The target is a Roadblock/LAMTOR2 domain-containing protein from the Terrabacteria group.

Target sequence: MERLATIIKGLKERAAASAALLTSADGLVLEAVDDTGLDMESLAAYAASSVMVSERMGEMTEFGAPETVVVFYRGHSLVISPLGPVVVVLVGADRTPAGALRMHLRRTAAELAGAVQDELQPPVTAGGLKADAPSPNGHKTTPSVKPA

Starting antibody Fv, with VH and VL each numbered sequentially: VH: DVQLQESGPSLVKPSQTLSLTCSVTGDSVILGIWSWIRKFPGNRLEYMGFVNILGFTRYNPSLKSRISITRDTSKNQYYLDLNSVTTEDTATYYCANGLTHYWGQGTLVTVSA VL: DIVLTQSPATLSVTPGNSVSLSCRASQSISKHLHWYQQKSHESPRLLIKYASTLMSGIPSRFSGSGSGTDFTLSINSVETEDFGMYFCQQRLQYPLTFGGGTKLEIK

Predicted structure:
């Protein structure tokens, strides 16, 4: 974990990001370096979920695995990239270009992937989150139920 | 300000299904990650599982074949069903958000013949 | 599963004295260790996240330290309101697991 923390801190600094976050595929925070004061635990969970949605879209379209999810806000951006069993999140402030964030992430990817493989044995499993039964293609099951 | 409240029976017979409801206020069930946790007599806590914003679940392997966590987003509630209970399932059951920062008050469920 | 072992099981203390509670993990969890307090008839309350980060609203007499496998919760000058159960939790991987707890009681 120490190597991962160093890599994530370096990535945040080189990219001039407001925060850098490493999560497991199921949304647990593994490392975070944060200047924003945001709830990193909630961000991790939502980022992992956004990757899952993108994976489903890639399957449905047959385009394959997602490389990056970018979300633009007024004055901020998120760059979210799956990397094997983990997800990397960079937060951009002000007018930091998402392209610059993505470029620094790509340049760091091999070192980060190596550290993930070395330090996260055997616990973190890419795509290990099991679906309980989401409806395919927007079909919803009736929520008839339940006890009360 | 997020609040969670458990409801359901306090007594369940062996072999039946334990069914609990968590009512959520101050946040939307569809936009969150929601957990169940139980505390046994003797103070042992067990994380039971969660449901995420996409409706995917992950369960403690010790409970995998018996547990179901579901949601009703129109009622802003989520649920625990634990099948085939035994006296060893007697515990105080808590609902909590996925990060276990907000907890309900807990409800004692006794499994007894 | 990652096993967390808390010691001692019970700690008797006179108010005003300081105490330390131990939590040991069966494998390295880095700083992914969190501390909860549970008073009688209440739900658990998160005190400290990531081994050492004090949650908002928690008195500064609480502090946490440690990394890897050995973690400590310290309470400086215990007050009567501090008596109750204390649990550690790991959030490195699912299933999330808790320690067996330490009961802090009046001596």
């Amino acid at each position: 974990m120490e190597r991962l923390a160093t890599i994530i801190k370096g990535l945040k600094e080189r990219a001039a990001a407001s925060a850098a976050l490493l999560t497991s595929a199921d949304g647990l925070v593994l490392e975070a370096v944060d200047d924003t004061g945001l709830d990193m635990e909630s961000l991790a969970a939502y980022a992992a979920s956004s990757v899952m949605v993108s994976e489903r879209m890639g399957e449905m379209t047959e385009f394959g695995a997602p490389e990056t999810v970018v979300v633009f806000y007024r004055g901020h951006s998120l760059v979210i990239s799956p990397l094997g069993p983990v997800v990397v999140v960079l937060v951009g402030a002000d007018r930091t270009p998402a392209g610059a964030l993505r470029m620094h992430l790509r340049r760091t990817a091999a070192e980060l992937a190596g550290a993930v493989q070395d330090e996260l044995q055997p616990p973190v499993t890419a795509g290990g989150l099991k679906a309980d039964a989401p409806s395919p293609n927007g079909h919803k099951t009736t929520p008839s139920v339940k006890p009360a | 300000d997020v609040q969670l409240q458990e409801s359901g029976p306090s007594l369940v017979k062996p072999s039946q299904t334990l069914s609990l409801t968590c009512s959520v206020t101050g946040d939307s069930v569809i936009l969150g990650i929601w957990s169940w946790i139980r505390k046994f007599p003797g103070n042992r806590l067990e994380y039971m599982g969660f449901v995420n914003i996409l409706g995917f679940t992950r369960y403690n392997p010790s409970l995998k074949s018996r547990i179901s966590i579901t949601r009703d987003t129109s009622k802003n509630q989520y649920y625990l069903d634990l099948n085939s209970v035994t006296t060893e399932d007697t515990a105080t059951y808590y609902c909590a958000n996925g990060l276990t920062h907000y907890w309900g008050q807990g409800t004692l469920v006794t499994v007894s013949a | 599963d990652i096993v967390l072992t808390q010691s001692p099981a019970t700690l008797s203390v006179t108010p005003g004295n300081s105490v330390s509670l131990s939590c040991r993990a069966s494998q390295s969890i880095s700083k992914h260790l969190h501390w909860y307090q549970q008073k009688s008839h209440e739900s658990p309350r998160l005190l400290i996240k990531y081994a050492s980060t004090l949650m908002s609203g928690i008195p500064s007499r609480f502090s946490g330290s440690g990394s890897g496998t050995d973690f400590t919760l310290s309470i400086n000058s215990v007050e009567t309101e501090d008596f109750g159960m204390y649990f550690c939790q790991q959030r490195l991987q699912y299933p999330l697991t808790f320690g067996g707890g330490t009961k802090l009681e009046i001596k």

Every structure and binding effect described here is computed, not measured.

## Trial 1: VH 99

Is VH L99K predicted to make the starting design stickier to the target? Yes, stickier. The CDR-H3 leucine rests against target E41. Lysine keeps that contact and adds a salt bridge to target D39. VL R91 loses its bridge to E41 as the binder resettles, but a positive charge seems to suit this acidic patch. The variant becomes the incumbent.

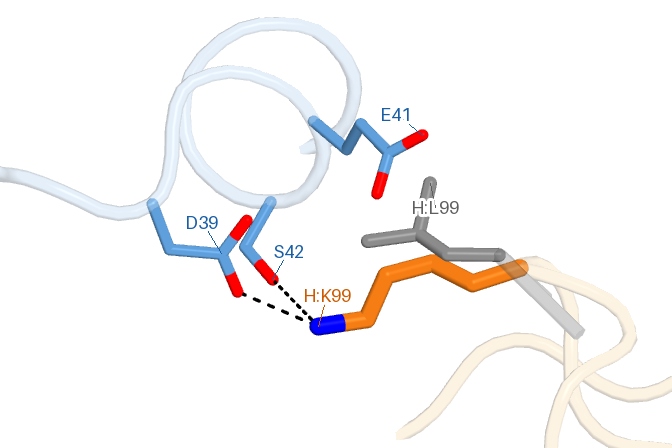
VH L99K near target D39, E41 and S42, with the old side chain gray, the new one orange and target residues blue. Only one of the repeated predictions is pictured each time, with dashes for its possible hydrogen bonds; the text counts only contacts that most of the models share.

## Trial 2: VH 33

True or false: would VH I33Y favor predicted binding over the incumbent? True. Isoleucine in CDR-H1 only grazes target A45. Tyrosine lies against it and hydrogen-bonds to its backbone, so longer reach and a hydroxyl probably explain the gain. The edit is kept.

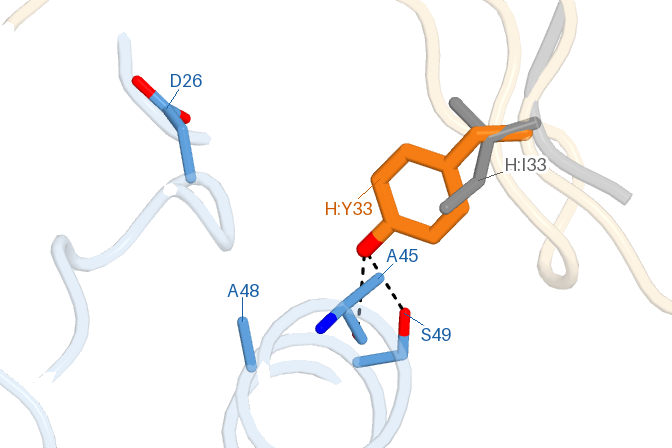
VH I33Y with target D26, A45, A48 and S49.

## Trial 3: VH 58, VL 30 and 50

Is VH R58M with VL S30Y/Y50H a stronger predicted binder than the incumbent? No, weaker. Methionine gives up arginine's salt bridge to target D26 and its hydrogen bonds to the G127 and G128 backbone. VL Y30 gains contacts with target E119 and L120, while VL H50 still hydrogen-bonds to target E41. The lost arginine is a plausible cause, though untested alone.

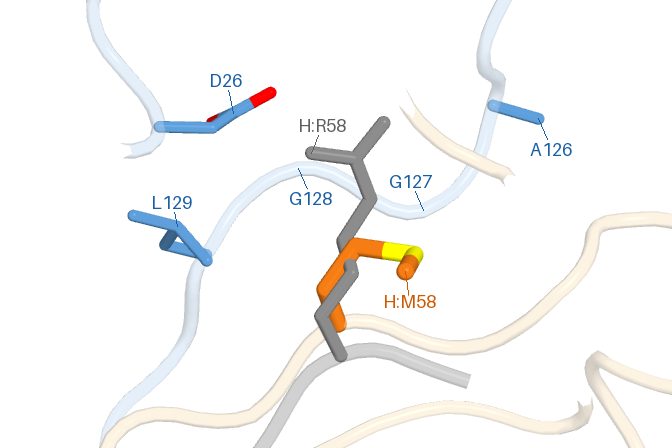
VH R58M with target D26, G127, G128 and L129.

## Trial 4: VH 52, VL 31 and 94

Should VH N52F with VL K31T/Y94F count as a predicted gain in binding? No, it loses heavily, and no reliable complex emerges. In the incumbent, VH N52 brushes target S49 and M52, VL K31 pairs with target E31, and VL Y94 lies against target D26 and L28. Added bulk, lost charge or the missing hydroxyl could each matter.

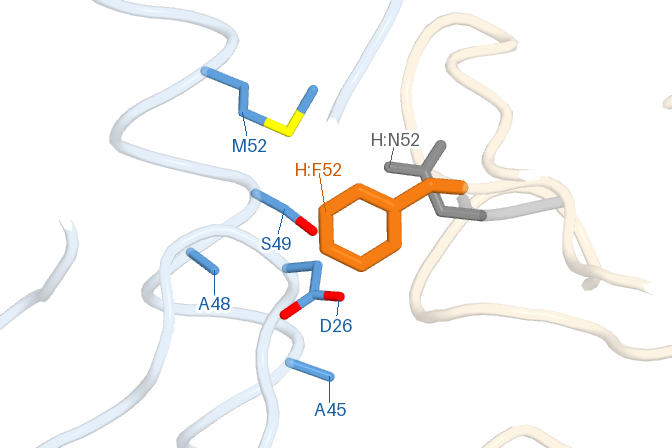
VH N52F with target D26, A45, S49 and M52.

## Trial 5: VH 52

How does VH N52I compare with the incumbent in predicted affinity? It matches closely. Isoleucine makes firmer contact with target M52 than asparagine does, but VH L31 loses its backbone hydrogen bond to target Y46. These and neighboring changes may cancel out, and the incumbent stays.

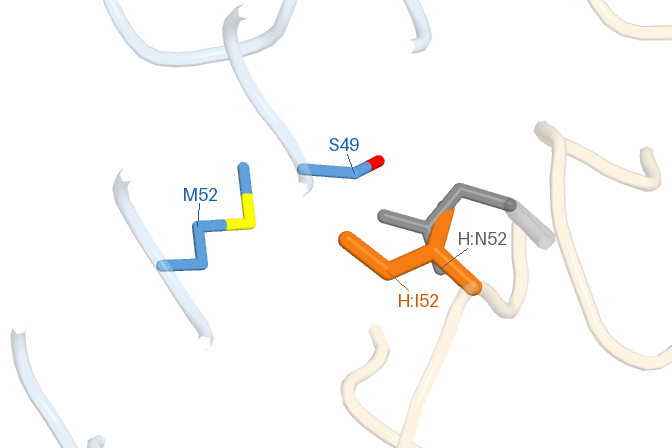
VH N52I with target S49 and M52.

## Trial 6: VH 56, VL 32 and 50

Is VH F56K with VL H32N/Y50F expected to bind worse than the incumbent? No, it should bind far better. VH F56 touches target M52, A131 and A133, whereas lysine finds no lasting partner. VL N32 keeps histidine's hydrogen bond to the target L30 backbone but drops the one to V29. VL F50 cannot hydrogen-bond to target E41, yet lies against both it and V29.

In the adjusted complex, E41 gains a hydrogen bond from VL H34 and regains its bridge to VL R91, while VL S30 bonds to target E31. This polar network may explain the gain, though no single edit can be credited. All three carry forward.

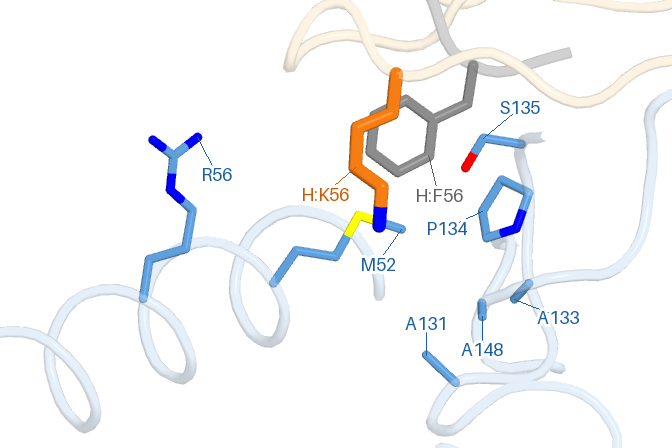
VH F56K with target M52, R56, A131 and A133.

## Trial 7: VL 94

Is VL Y94R predicted to make the binder stickier than the incumbent? No, less sticky. Like tyrosine, this CDR-L3 arginine touches target D26 and L28, and it adds a salt bridge to D26. However, VL R91 loses contact with L28. The ring may fit here better, and D26 already has a charged partner in VH R58.

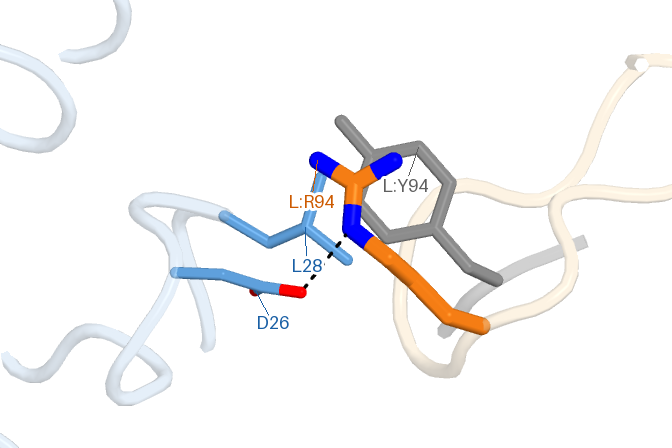
VL Y94R with target D26 and L28.

## Trial 8: VL 30, 91 and 92

True or false: would VL S30Y/R91V/L92W favor predicted binding over the incumbent? False; it would strongly disfavor it. Tryptophan extends leucine's contact with target L30 to M1 and L120. But tyrosine drops serine's hydrogen bond to target E31, and valine forfeits arginine's bridge to E41. VH K99 also loses its bonds to target D39 and S42. Extra hydrophobic contact apparently cannot replace these polar links.

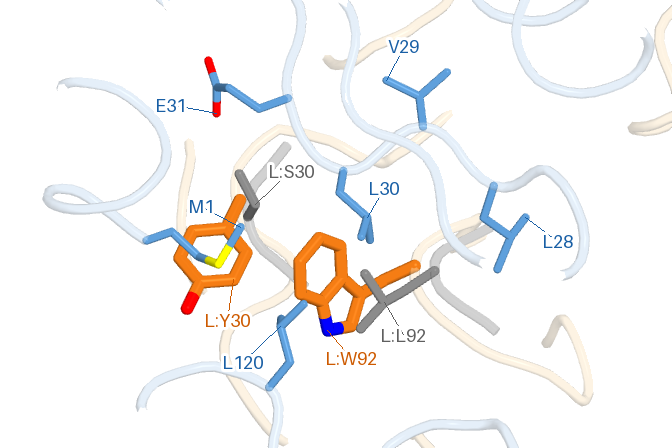
VL L92W and S30Y with target M1, L30, E31 and L120.

## Trial 9: VH 54

Is VH L54I a stronger predicted binder than the incumbent? No, equivalent. Both side chains rest against target M52, suggesting that this CDR-H2 position tolerates either branching pattern. Leucine stays.

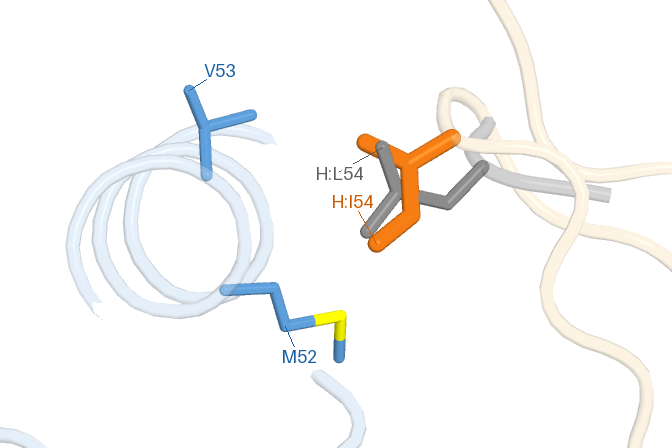
VH L54I with target M52 and V53.

## Trial 10: VL 96

Should VL L96M count as a predicted gain in binding? No, it is a large loss against the incumbent. Leucine sits against target L28, while methionine hardly reaches it, and VL R91 loses its L28 contact too. Branched shape seems to matter here beyond hydrophobicity alone.

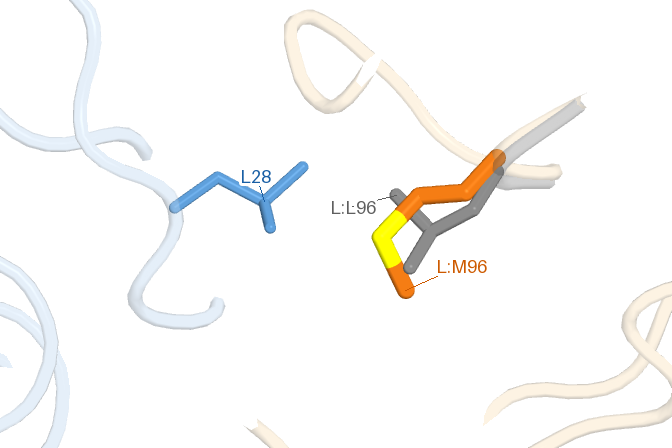
VL L96M with target L28, the old binder overlaid on the new pose.

## Trial 11: VH 99, VL 31 and 94

How does VH K99L with VL K31T/Y94R compare with the incumbent in predicted affinity? It falls far short. Leucine still touches target E41 but loses lysine's bonds to D39 and S42. Neither residue at VL 31 holds a contact, and VL R94 again bridges to target D26 while VL R91 leaves L28. The drop exceeds that of Y94R alone, consistent with the value of VH K99 in trial 1.

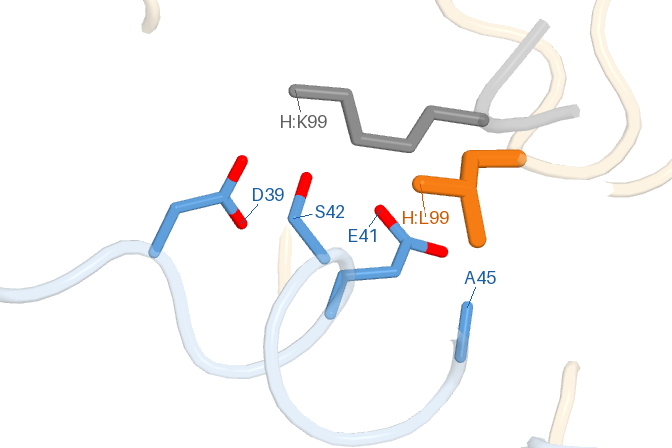
VH K99L with target D39, E41, S42 and A45.

## Trial 12: VH 56, VL 50 and 94

Is VH K56I with VL F50Y/Y94S expected to bind worse than the incumbent? Yes, far worse, with no dependable binding arrangement. VH K56 has no stable contact to lose. VL F50, which meets target V29 and E41, regains a hydroxyl, and serine removes the VL 94 ring beside target D26 and L28. The contacts cannot show which edit is responsible.

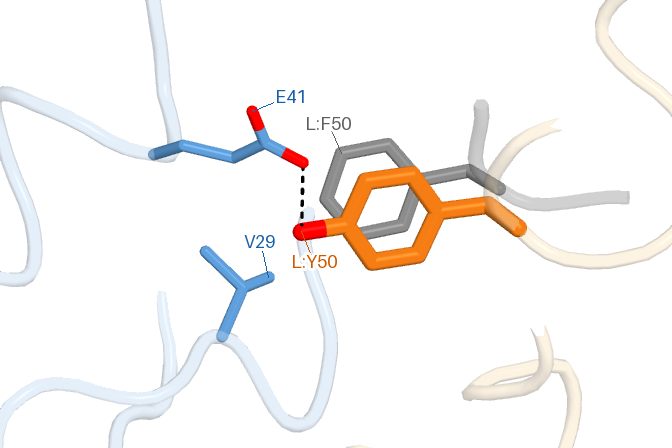
VL F50Y with target V29 and E41.

## Trial 13: VH 33 and 59, VL 94

Is VH Y33S/Y59L with VL Y94D predicted to be stickier than the incumbent? No, far less sticky, and its placement is uncertain. Serine removes the VH 33 ring that touches target A45 and by now hydrogen-bonds to the D26 backbone. VH Y59 has no lasting contact. Aspartate at VL 94 replaces another ring and might repel target D26, so several causes are plausible.

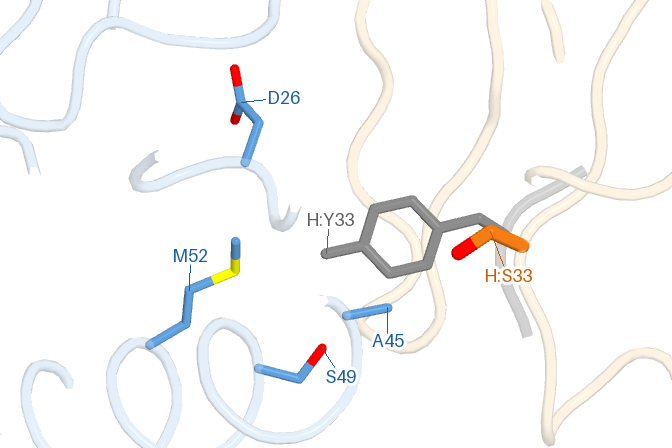
VH Y33S with target D26, A45, S49 and M52, the variant overlaid on the earlier design's pose.

## Trial 14: VH 59

True or false: would VH Y59R favor predicted binding over the incumbent? False; it would be about unchanged. Neither side chain engages the target consistently, which probably explains the indifference. Tyrosine stays.

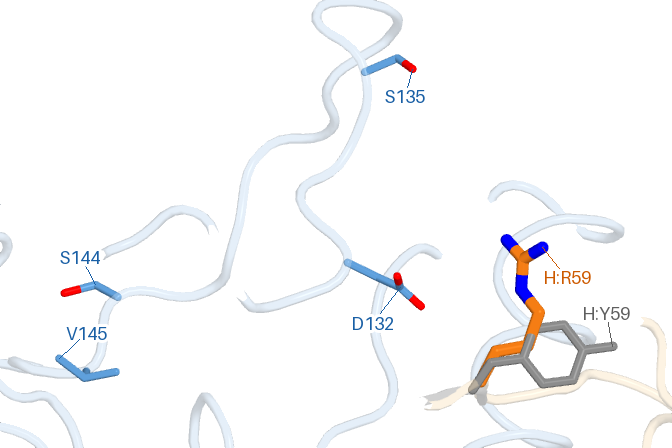
VH Y59R with target D132, S135, S144 and V145.

## What the predictions favor

The best design comes from trial 6 and carries VH I33Y/F56K/L99K with VL H32N/Y50F. It is predicted to bind far better than the start, with moderate confidence in its interface.

Final sequence: VH: DVQLQESGPSLVKPSQTLSLTCSVTGDSVILGYWSWIRKFPGNRLEYMGFVNILGKTRYNPSLKSRISITRDTSKNQYYLDLNSVTTEDTATYYCANGKTHYWGQGTLVTVSA VL: DIVLTQSPATLSVTPGNSVSLSCRASQSISKNLHWYQQKSHESPRLLIKFASTLMSGIPSRFSGSGSGTDFTLSINSVETEDFGMYFCQQRLQYPLTFGGGTKLEIK

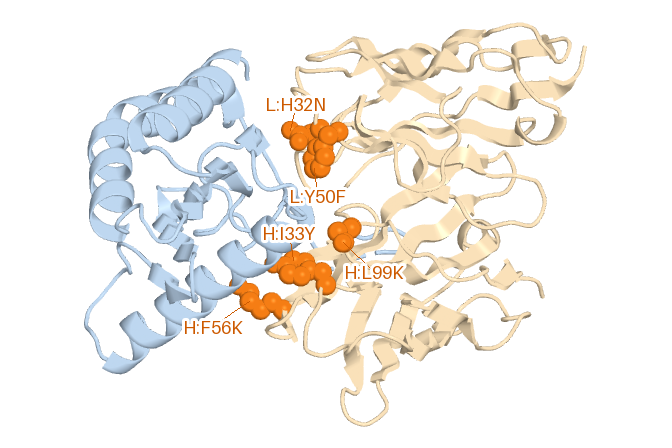
The final complex, with the target pale blue, the binder pale orange and side chains that differ from the start as orange spheres.

The predictions favor positive and hydrogen-bonding groups facing the target's acidic residues: VH K99 at D39, VL R91 and H34 at E41, VH R58 at D26, and VL S30 at E31. They also favor a tyrosine at VH 33 reaching target A45, and both a VL 94 ring and a VL 96 leucine against target L28. VL N32 at the target L30 backbone and VL F50 at V29 are supported only jointly with VH K56.

VH 54 accepts leucine or isoleucine, and VH 59 tyrosine or arginine. The modelled results argue against trading polar links for hydrophobic bulk, loosening the fit around target L28, or giving up the VL 94 tyrosine, even for a new salt bridge.